# Building a nanobody around a phenylalanine on a PWI domain

The most distinctive feature of this site is a phenylalanine near the end of a target helix, a broad aromatic surface within reach of all three loops of the binder. Greasy helix residues lie on one side of it and acidic residues on the other, so a binder here has to satisfy both oil and charge.

The target is a PWI domain-containing protein from leotiomyceta, and the binder is a nanobody. Numbering is sequential along each chain. Structures and binding effects alike were computed; none was measured at the bench.

Target sequence: MAANVDAKLLKQTKFPPEFNTKVDMNKVNIEVMKKWIAGKISDILGNEDDVVIELCFNLLEGSRFPNIKHLQIQLTGFLDKDTPKFCKDLWSLCISAQSNPQGVPKELLEAKKLELMQEKVAIISAGLFEEYLY

Starting nanobody: QVQLVESGGGLVQAGGSLRLSCTASGYNFIIYEFAWYRQAPGKERELVAAIGILGKTEYADSVKGRFTISRDNTKNTVSLQMDSLKPEDTAVYYCNAKPRSPRHRDGGEFWGQGTQVTVSS

Predicted complex (target, then binder):
């Protein structure tokens, strides 16, 4: 997080207390986080803006221990009113990810497991069970 | 809103070098795309170089290989390194900023006051 951040704006902004928690990005699966970021920014903007998405990647990857407060100030120019919730959700996922050996946030892992279970049910229902039986 | 202040202009011999600097004040430097324009007496203002938010650069054909635009997001500066200067490069050079914000309603360009570059034979 090397970009200059307005010191007055930083002082005037109230941040969630979890923003004081350090995240070691070496413990976070960055590819999982990038997928979530790209989807979320696209939902917020109503289109896929590769420039804003890649800037967010660069800001997050720019340090082993990113400063989420600085990142929020920087992203406000693009995401406007949606920035505080986006950054809160992002940071909560990063905090969760580093407590998991695979670096995957618990919240996203549970959603992935449900997706896989629903796929299995669809395959069995479609009668594509032949190779599955012993 | 953004205020832009150029510096680094001056008189230089042909073949010499100058480095222009543009310092931006205001908030949130990173949302701006920056450019250098120049205007010689009796001529229209023309684009010299531009730099995007992610650092992608664009150059006028007349300056390719001689000029290099860069931005420093930690110092809120945009620079134009001008090498192998020619008398034809003599002009007032202007820094320009345009916001790139899909949700920002700020539609205006911001211009510096300009800095004179004079290249003598």
């Amino acid at each position: 997080m090397a970009a200059n951040v307005d010191a007055k704006l930083l002082k005037q902004t109230k941040f969630p207390p979890e923003f004081n928690t350090k995240v070691d990005m070496n413990k976070v699966n960055i590819e999982v986080m990038k997928k979530w970021i790209a989807g979320k920014i696209s939902d917020i903007l109503g289109n896929e803006d590769d420039v804003v998405i890649e800037l967010c990647f660069n800001l997050l990857e720019g340090s082993r221990f990113p400063n989420i407060k600085h990142l929020q100030i920087q992203l406000t120019g693009f995401l406007d009113k949606d920035t505080p919730k986006f950054c809160k959700d992002l940071w909560s996922l990063c905090i969760s990810a580093q407590s998991n050996p695979q670096g995957v946030p618990k919240e996203l892992l549970e959603a992935k497991k449900l997706e896989l279970m629903q796929e299995k049910v669809a395959i069995i229902s479609a009668g594509l069970f032949e190779e599955y039986l012993y | 809103q953004v205020q832009l202040v150029e510096s680094g202009g001056g008189l230089v011999q042909a073949g010499g070098s100058l480095r222009l600097s543009c310092t931006a004040s205001g908030y949130n430097f990173i949302i701006y795309e920056f450019a250098w324009y120049r205007q010689a007496p009796g001529k229209e203002r023309e684009l010299v170089a531009a730099i995007g938010i992610l650092g992608k650069t664009e150059y006028a054909d007349s300056v390719k290989g001689r000029f290099t635009i860069s931005r420093d997001n930690t110092k809120n500066t945009v620079s134009l390194q001008m090498d192998s200067l020619k008398p034809e490069d003599t002009a007032v050079y202007y820094c320009n900023a345009k916001p790139r914000s899909p949700r920002h309603r700020d539609g205006g360009e911001f211009w510096g006051q300009g800095t004179q570059v004079t290249v003598s034979s």

The phenylalanine is target F78. In the starting model, binder I31 (CDR1), I53 (CDR2) and P102 (CDR3) packed against it. Binder L54 lay on target V51, E54 and L55. In CDR3, R100 formed a salt bridge with target D49, and R103 formed one with D82. This was the first working design.

## I30W + R100I

This candidate paired a CDR1 mutation with one in CDR3, and it was a much poorer predicted binder. I30 had packed on target Q74, while R100 had paired with D49 and rested on V51. The model gave no reliable placement for either new side chain. Isoleucine carries no charge, so losing the partner for D49 probably hurt, though the pair cannot be separated. The working design stayed as it was.

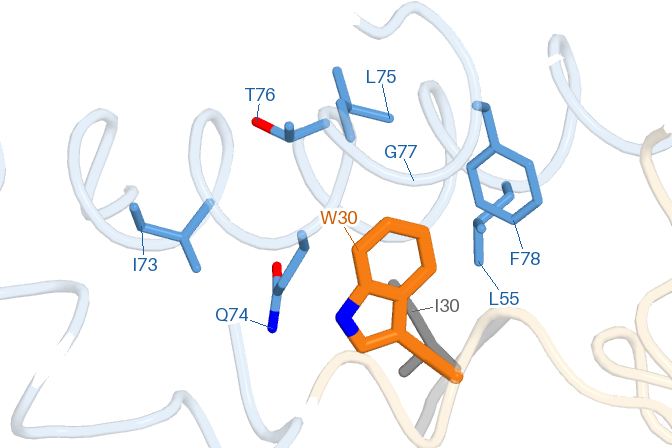
Close-up of I30W laid onto the earlier design's pose, with the old side chain in gray, the new one in orange and target residues, including Q74, G77 and F78, in blue. These views use one predicted model apiece and draw its polar contacts as dashes; the text goes by what most predictions agree on, which may be fewer bonds.

## L54Q + R103K

With these two mutations, the modelled interaction became much weaker. L54 had sat on target V51, E54 and L55. R103 had packed on I44 and L45, bonded to the backbone of L79 and bridged to D82, despite the like charge of K81 nearby. Lysine keeps the positive charge, so a likelier problem was polar glutamine replacing leucine on a largely greasy patch. That remains an inference, since the new contacts were not resolved. Neither mutation was kept.

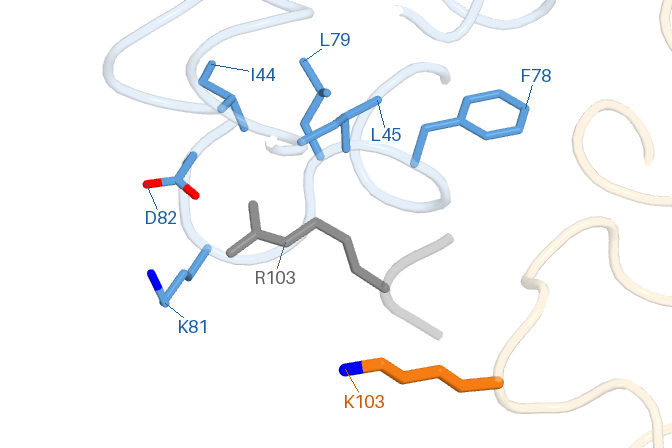
Close-up of R103K laid onto the earlier design's pose, with target residues I44, L45, F78, L79, K81 and D82.

## L54S

Serine alone at position 54 was predicted to bind much worse. The leucine it replaced had covered target V51, E54 and L55; serine is small and polar, and probably left much of that greasy surface unfilled. The predicted pose was too uncertain to show what serine touched instead. L54 was retained.

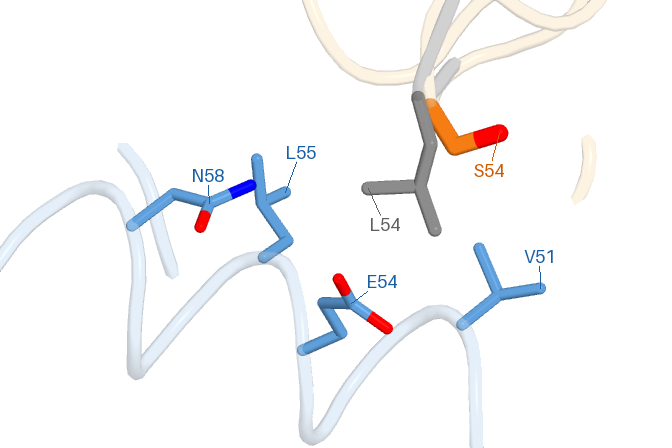
Close-up of L54S laid onto the earlier design's pose, with target residues V51, E54, L55 and N58.

## Y27T + I53D

The predicted effect of this pair was strongly negative. Y27, in CDR1, had made only marginal contact with target D6, whereas I53 had packed on L55 and F78. Aspartate would put a negative charge against those two hydrophobic residues, a plausible reason for the loss. The model offered no trustworthy new contacts, and the share owed to Y27T is unknown. The working design was unchanged.

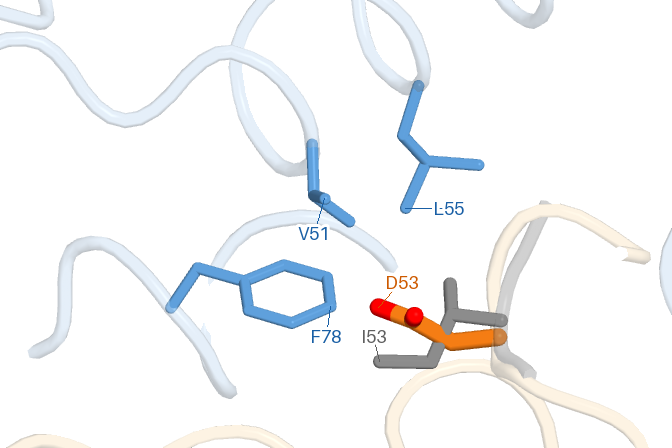
Close-up of I53D laid onto the earlier design's pose, with target residues V51, L55 and F78.

## L54V

This single mutation made a poorer predicted binder. Valine is as greasy as leucine but smaller, so it may have filled the surface of target V51, E54 and L55 less completely. Its own contacts could not be read with confidence. Leucine stayed at 54.

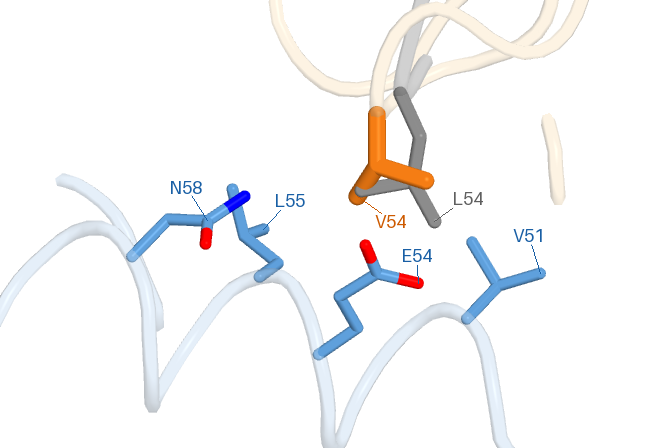
Close-up of L54V, with target residues V51, E54, L55 and N58.

## I53W + R100W

Two tryptophans, one in CDR2 and one in CDR3, gave a candidate predicted to bind much worse. I53 had packed on target L55 and F78, and R100 had held D49 while lying on V51. Tryptophan is far bulkier than isoleucine and lacks arginine's charge, so crowding, the lost salt bridge or both may have contributed. No dependable pose emerged to decide between them. Both original residues remained.

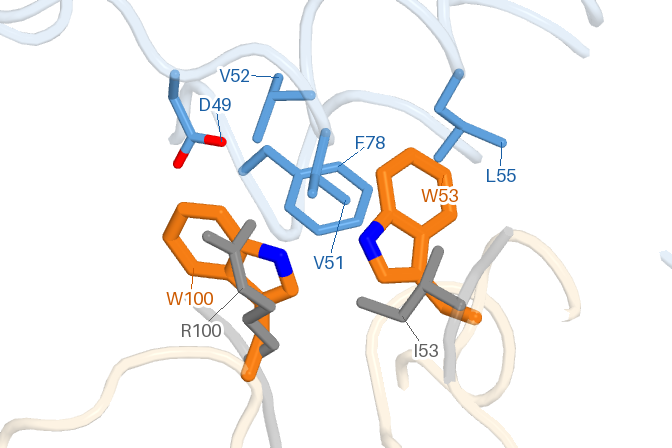
Close-up of I53W and R100W laid onto the earlier design's pose, with target residues D49, V51, V52, L55 and F78.

## Y27M + I53P

Here too the modelled interaction weakened greatly. Y27 had only grazed target D6, so more was at stake at I53, with its packing on L55 and F78. Proline restricts the backbone and may not have suited this CDR2 position. The placement of both new residues was unclear, and the effects were not isolated. The pair was dropped.

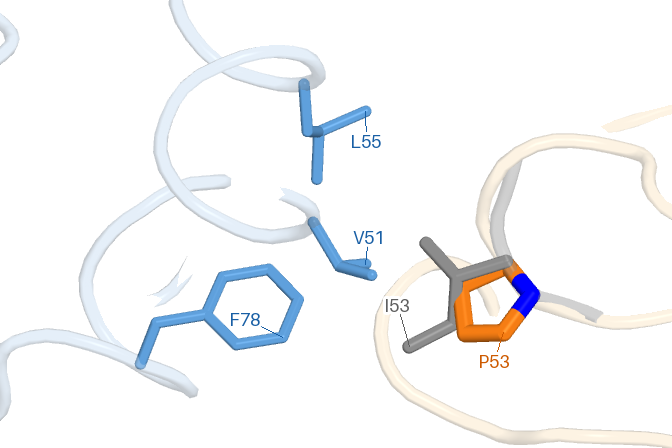
Close-up of I53P laid onto the earlier design's pose, with target residues V51, L55 and F78.

## I53M

Methionine alone at position 53 was a poorer predicted binder. It is hydrophobic, like the isoleucine that had packed on target L55 and F78, so lost greasiness does not explain the result. Its longer, more flexible side chain may have fitted less well, but the model did not place it confidently. I53 was kept.

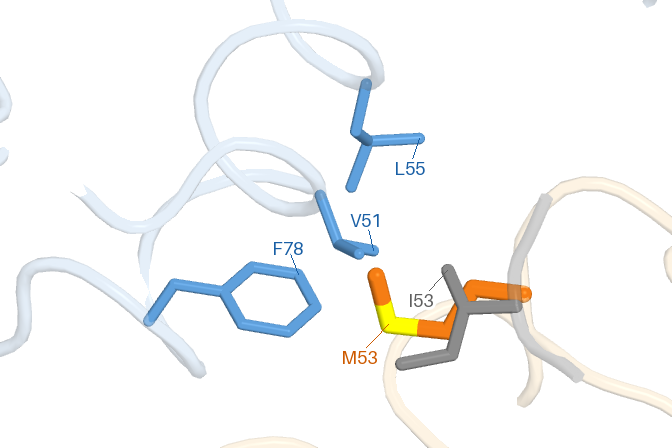
Close-up of I53M, with target residues V51, L55 and F78.

## S101R + R103G

This CDR3 pair left predicted binding about the same. S101 had bonded to the backbone of target G77, and R103 had supplied packing on I44 and L45 and the salt bridge to D82. Neither replacement held a lasting contact with the target. The contacts do not explain why losing so much cost so little. With no clear gain, the mutations were not carried forward.

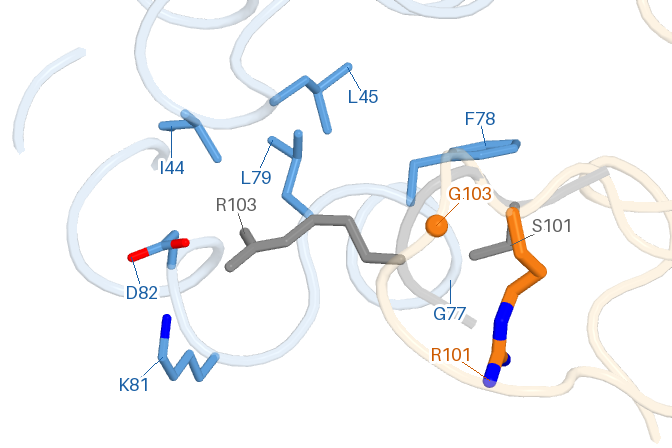
Close-up of S101R and R103G, with target residues I44, L45, G77, F78, L79, K81 and D82.

## H104Y

This single mutation produced a better predicted binder. H104 had made only slight contact with target G77. Y104 hydrogen-bonded to D49 and packed on D49, V52 and F78, and this combination of an aromatic ring and a polar group probably suited the mixed surface.

The pose shifted as well. R105 gained packing and a backbone-to-backbone hydrogen bond at G77, while R103 exchanged its bond to the backbone of L79 for one to L45. Contacts from N76 to N4 and from P102 to L45 disappeared. H104Y was carried forward into the new working design.

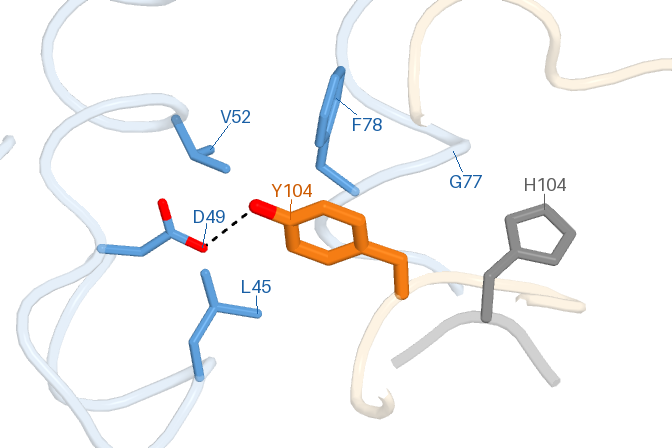
Close-up of H104Y, with target residues L45, D49, V52, G77 and F78.

## L54Y

Against the updated working design, tyrosine at 54 was predicted to bind much worse. L54 still packed on target V51, E54 and L55. Tyrosine is larger and carries a polar hydroxyl, so it may have been a poor match for a space that leucine filled. Its actual contacts were unresolved. The leucine stayed.

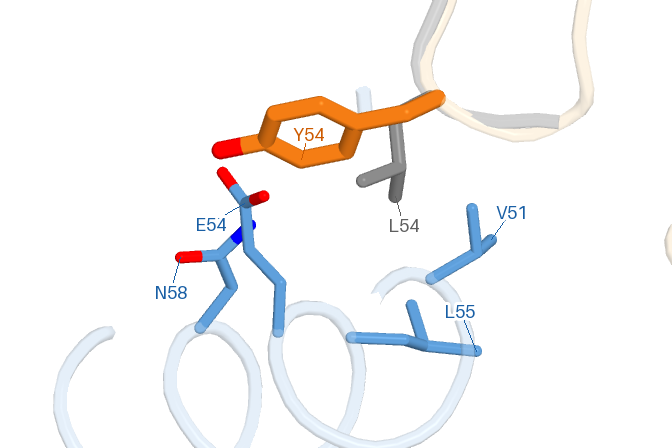
Close-up of L54Y laid onto the earlier design's pose, with target residues V51, E54, L55 and N58.

## I53L + L54F

The predicted effect of changing these CDR2 neighbors together was strongly negative. I53 now packed on target V51 and F78, with L54 beside it on V51, E54 and L55. Both replacements are hydrophobic, so a change of shape or size is a likelier cause than a loss of greasiness. Which mutation did more harm cannot be told, and the model gave no firm new contacts. Neither was adopted.

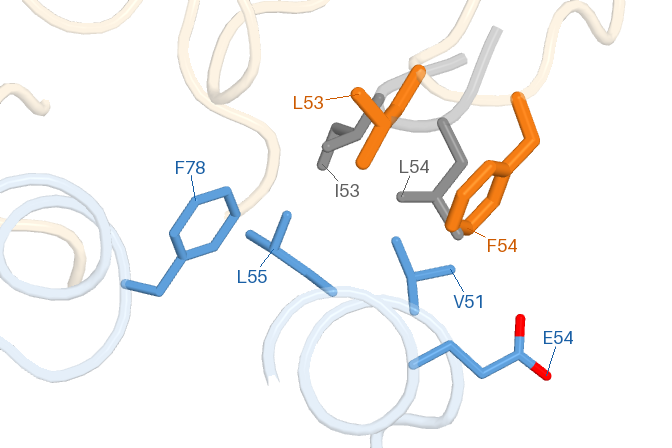
Close-up of I53L and L54F, with target residues V51, E54, L55 and F78.

## R103E + Y104I

This candidate was a much poorer predicted binder. R103 had bonded to the backbones of target I44 and L45 and packed on L45; Y104 had bonded to D49 and packed on D49, V52 and F78. Isoleucine's side chain cannot form that hydrogen bond, and glutamate reverses arginine's charge, so either change could have contributed. No credible pose separated them. The working design kept R103 and Y104.

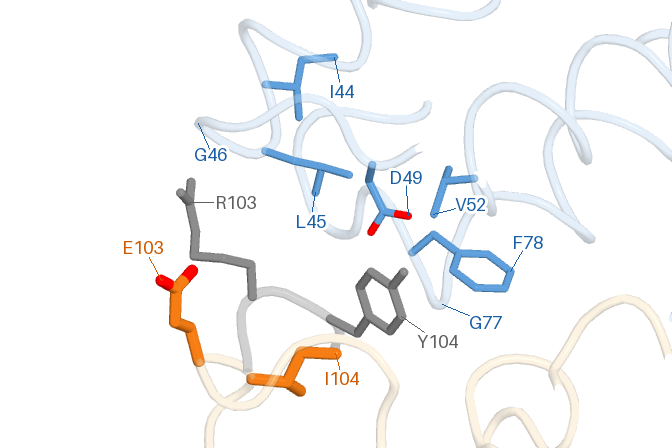
Close-up of R103E and Y104I laid onto the earlier design's pose, with target residues I44, L45, G46, D49, V52, G77 and F78.

## I31A + I53V

Together, these two mutations gave a better predicted binder. A31 still packed on target G77 and F78, and V53 held F78 while giving up V51. Both side chains became smaller, which may have eased a shift in the pose.

After that shift, Y27 packed on D6 and L9, and R100 reached F78. In exchange, Y104 lost its contacts with D49, and R103 lost its bond to the backbone of L45. The gain belongs to the pair, not to either mutation alone. Both were carried forward.

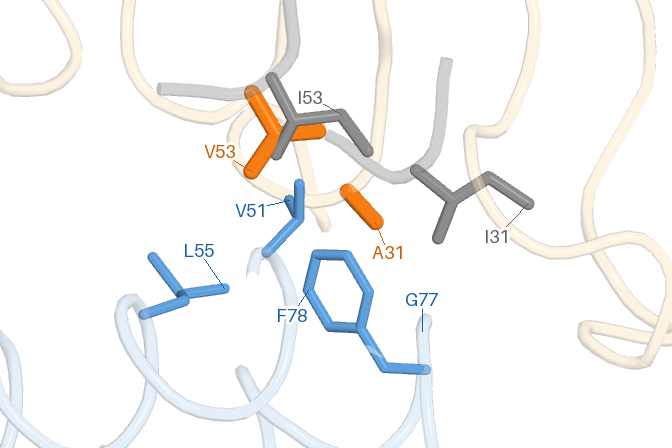
Close-up of I31A and I53V, with target residues V51, L55, G77 and F78.

## S101K + R103Y

This pair was predicted to bind much worse than the new working design. S101 had bonded to the backbone of target F78; K101 found no lasting contact. R103 had packed on L45 and F78 and bridged to D82. Y103 packed on L45, D49, V52 and F78 and bonded to D49, but could not replace the charge pairing with D82.

That loss may have mattered, although R103G had removed the same bridge in an earlier pose at little cost. R100 also lost F78, and Y104 lost G77. Neither mutation was kept.

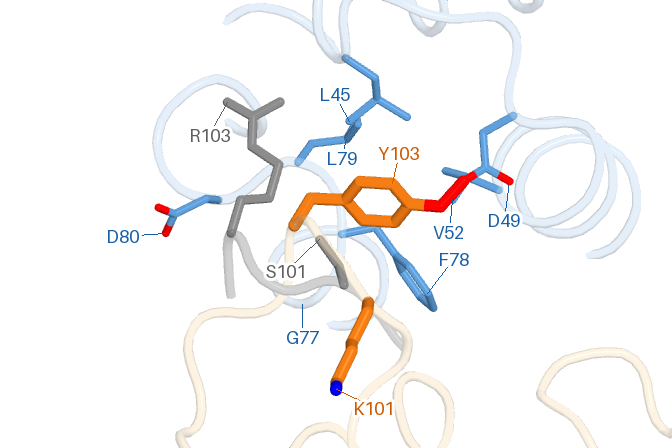
Close-up of S101K and R103Y, with target residues L45, D49, V52, G77, F78, L79 and D80.

## R100V + S101R

The modelled interaction became much weaker with this pair. R100 had bridged to target D49 and packed on V51 and F78, while S101 had bonded to the backbone of F78. Valine offers grease but nothing polar for D49, a likely contributor to the loss. The new contacts were too uncertain to test that idea or to apportion blame. Both residues reverted.

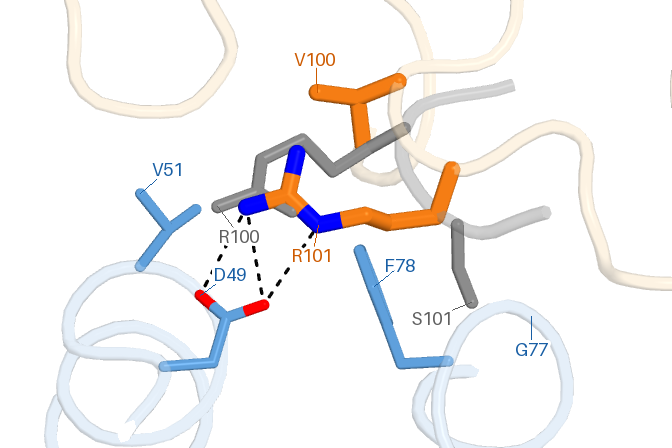
Close-up of R100V and S101R, with target residues D49, V51, G77 and F78.

## V53L + S101Y

This candidate was a poorer predicted binder, even though both new side chains found partners. L53 packed on target V51 and F78, and Y101 packed on L45 and D49 with a hydrogen bond to D49. Yet S101's bond to the backbone of F78 was gone, as were contacts from Y27 to D6, R100 to F78 and R103 to L45. The larger side chains may have displaced more useful contacts than they added. The working design kept V53 and S101.

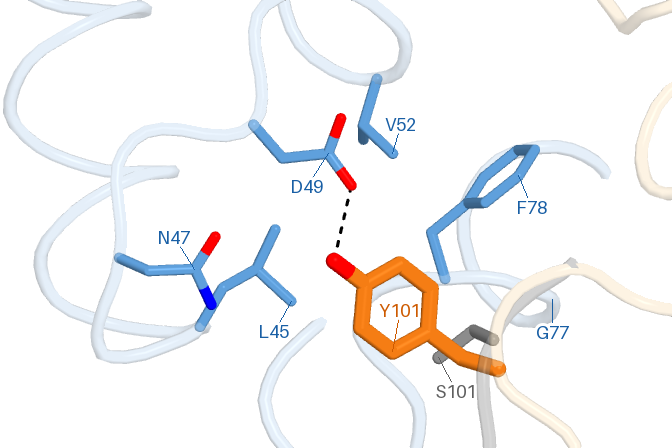
Close-up of S101Y, with target residues L45, N47, D49, V52, G77 and F78.

## E33V + R100Y

The predicted effect of this pair was positive. Position 33, in CDR1, had no lasting target contact before or after the mutation. At position 100, tyrosine gave up arginine's salt bridge but hydrogen-bonded to target D49 and packed on D49, V51, V52 and F78. An aromatic side chain with a polar group probably suited this mixed surface, but the contribution of E33V was not isolated. Both mutations were carried forward.

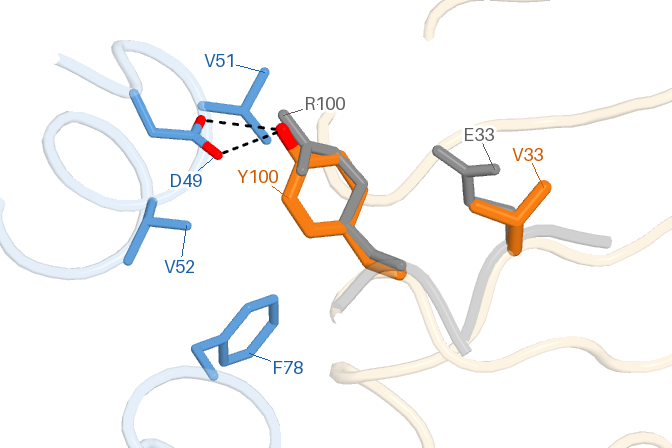
Close-up of E33V and R100Y, with target residues D49, V51, V52 and F78.

## The best design

The last working design was also the best of the run, and was predicted to bind much better than the start. It carried I31A, E33V, I53V, R100Y and H104Y.

Final nanobody: QVQLVESGGGLVQAGGSLRLSCTASGYNFIAYVFAWYRQAPGKERELVAAIGVLGKTEYADSVKGRFTISRDNTKNTVSLQMDSLKPEDTAVYYCNAKPYSPRYRDGGEFWGQGTQVTVSS

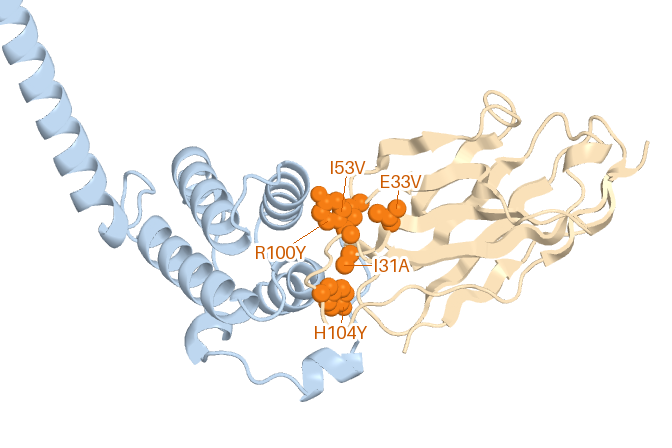
The whole final complex, with the target in pale blue, the binder in pale orange and the side chains that differ from the start as orange spheres.

## What this target wants from a binder

The predictions favor a compact hydrophobic CDR2 against target V51, L55 and F78. Leucine at binder position 54 was the clearest requirement: serine, valine and tyrosine each did worse alone, and glutamine and phenylalanine did worse in pairs. Position 53 favored a branched residue, isoleucine or valine. Methionine was poorer alone, and leucine was poorer in both pairs that contained it. Aspartate, proline and tryptophan also look risky there, though each was tried only alongside another mutation.

Near target D49, the predictions favor side chains that combine an aromatic surface with a polar group. Y104 earned its place alone, although its contacts later moved to T76 and G77. Y100 met D49 and its greasy neighbors in the final model, but arrived with E33V. Isoleucine, valine and tryptophan at position 100 all appeared in poorer pairs.

Toward target D82, arginine at 103 is the favored choice, with its salt bridge and its packing on L45, F78 and L79. The evidence is softer here: lysine, glutamate and tyrosine failed only in combinations, and glycine was nearly neutral alongside S101R. Beside it, a small serine at 101 is a sensible default, since no larger replacement brought a gain.

In CDR1, a small alanine at 31 was compatible with packing on G77 and F78, and N28 and I30 completed the contact around Q74. The general advice is to fill the greasy helix surface snugly, give the acidic residues a polar or positive partner, and avoid adding bulk merely to gain more contacts.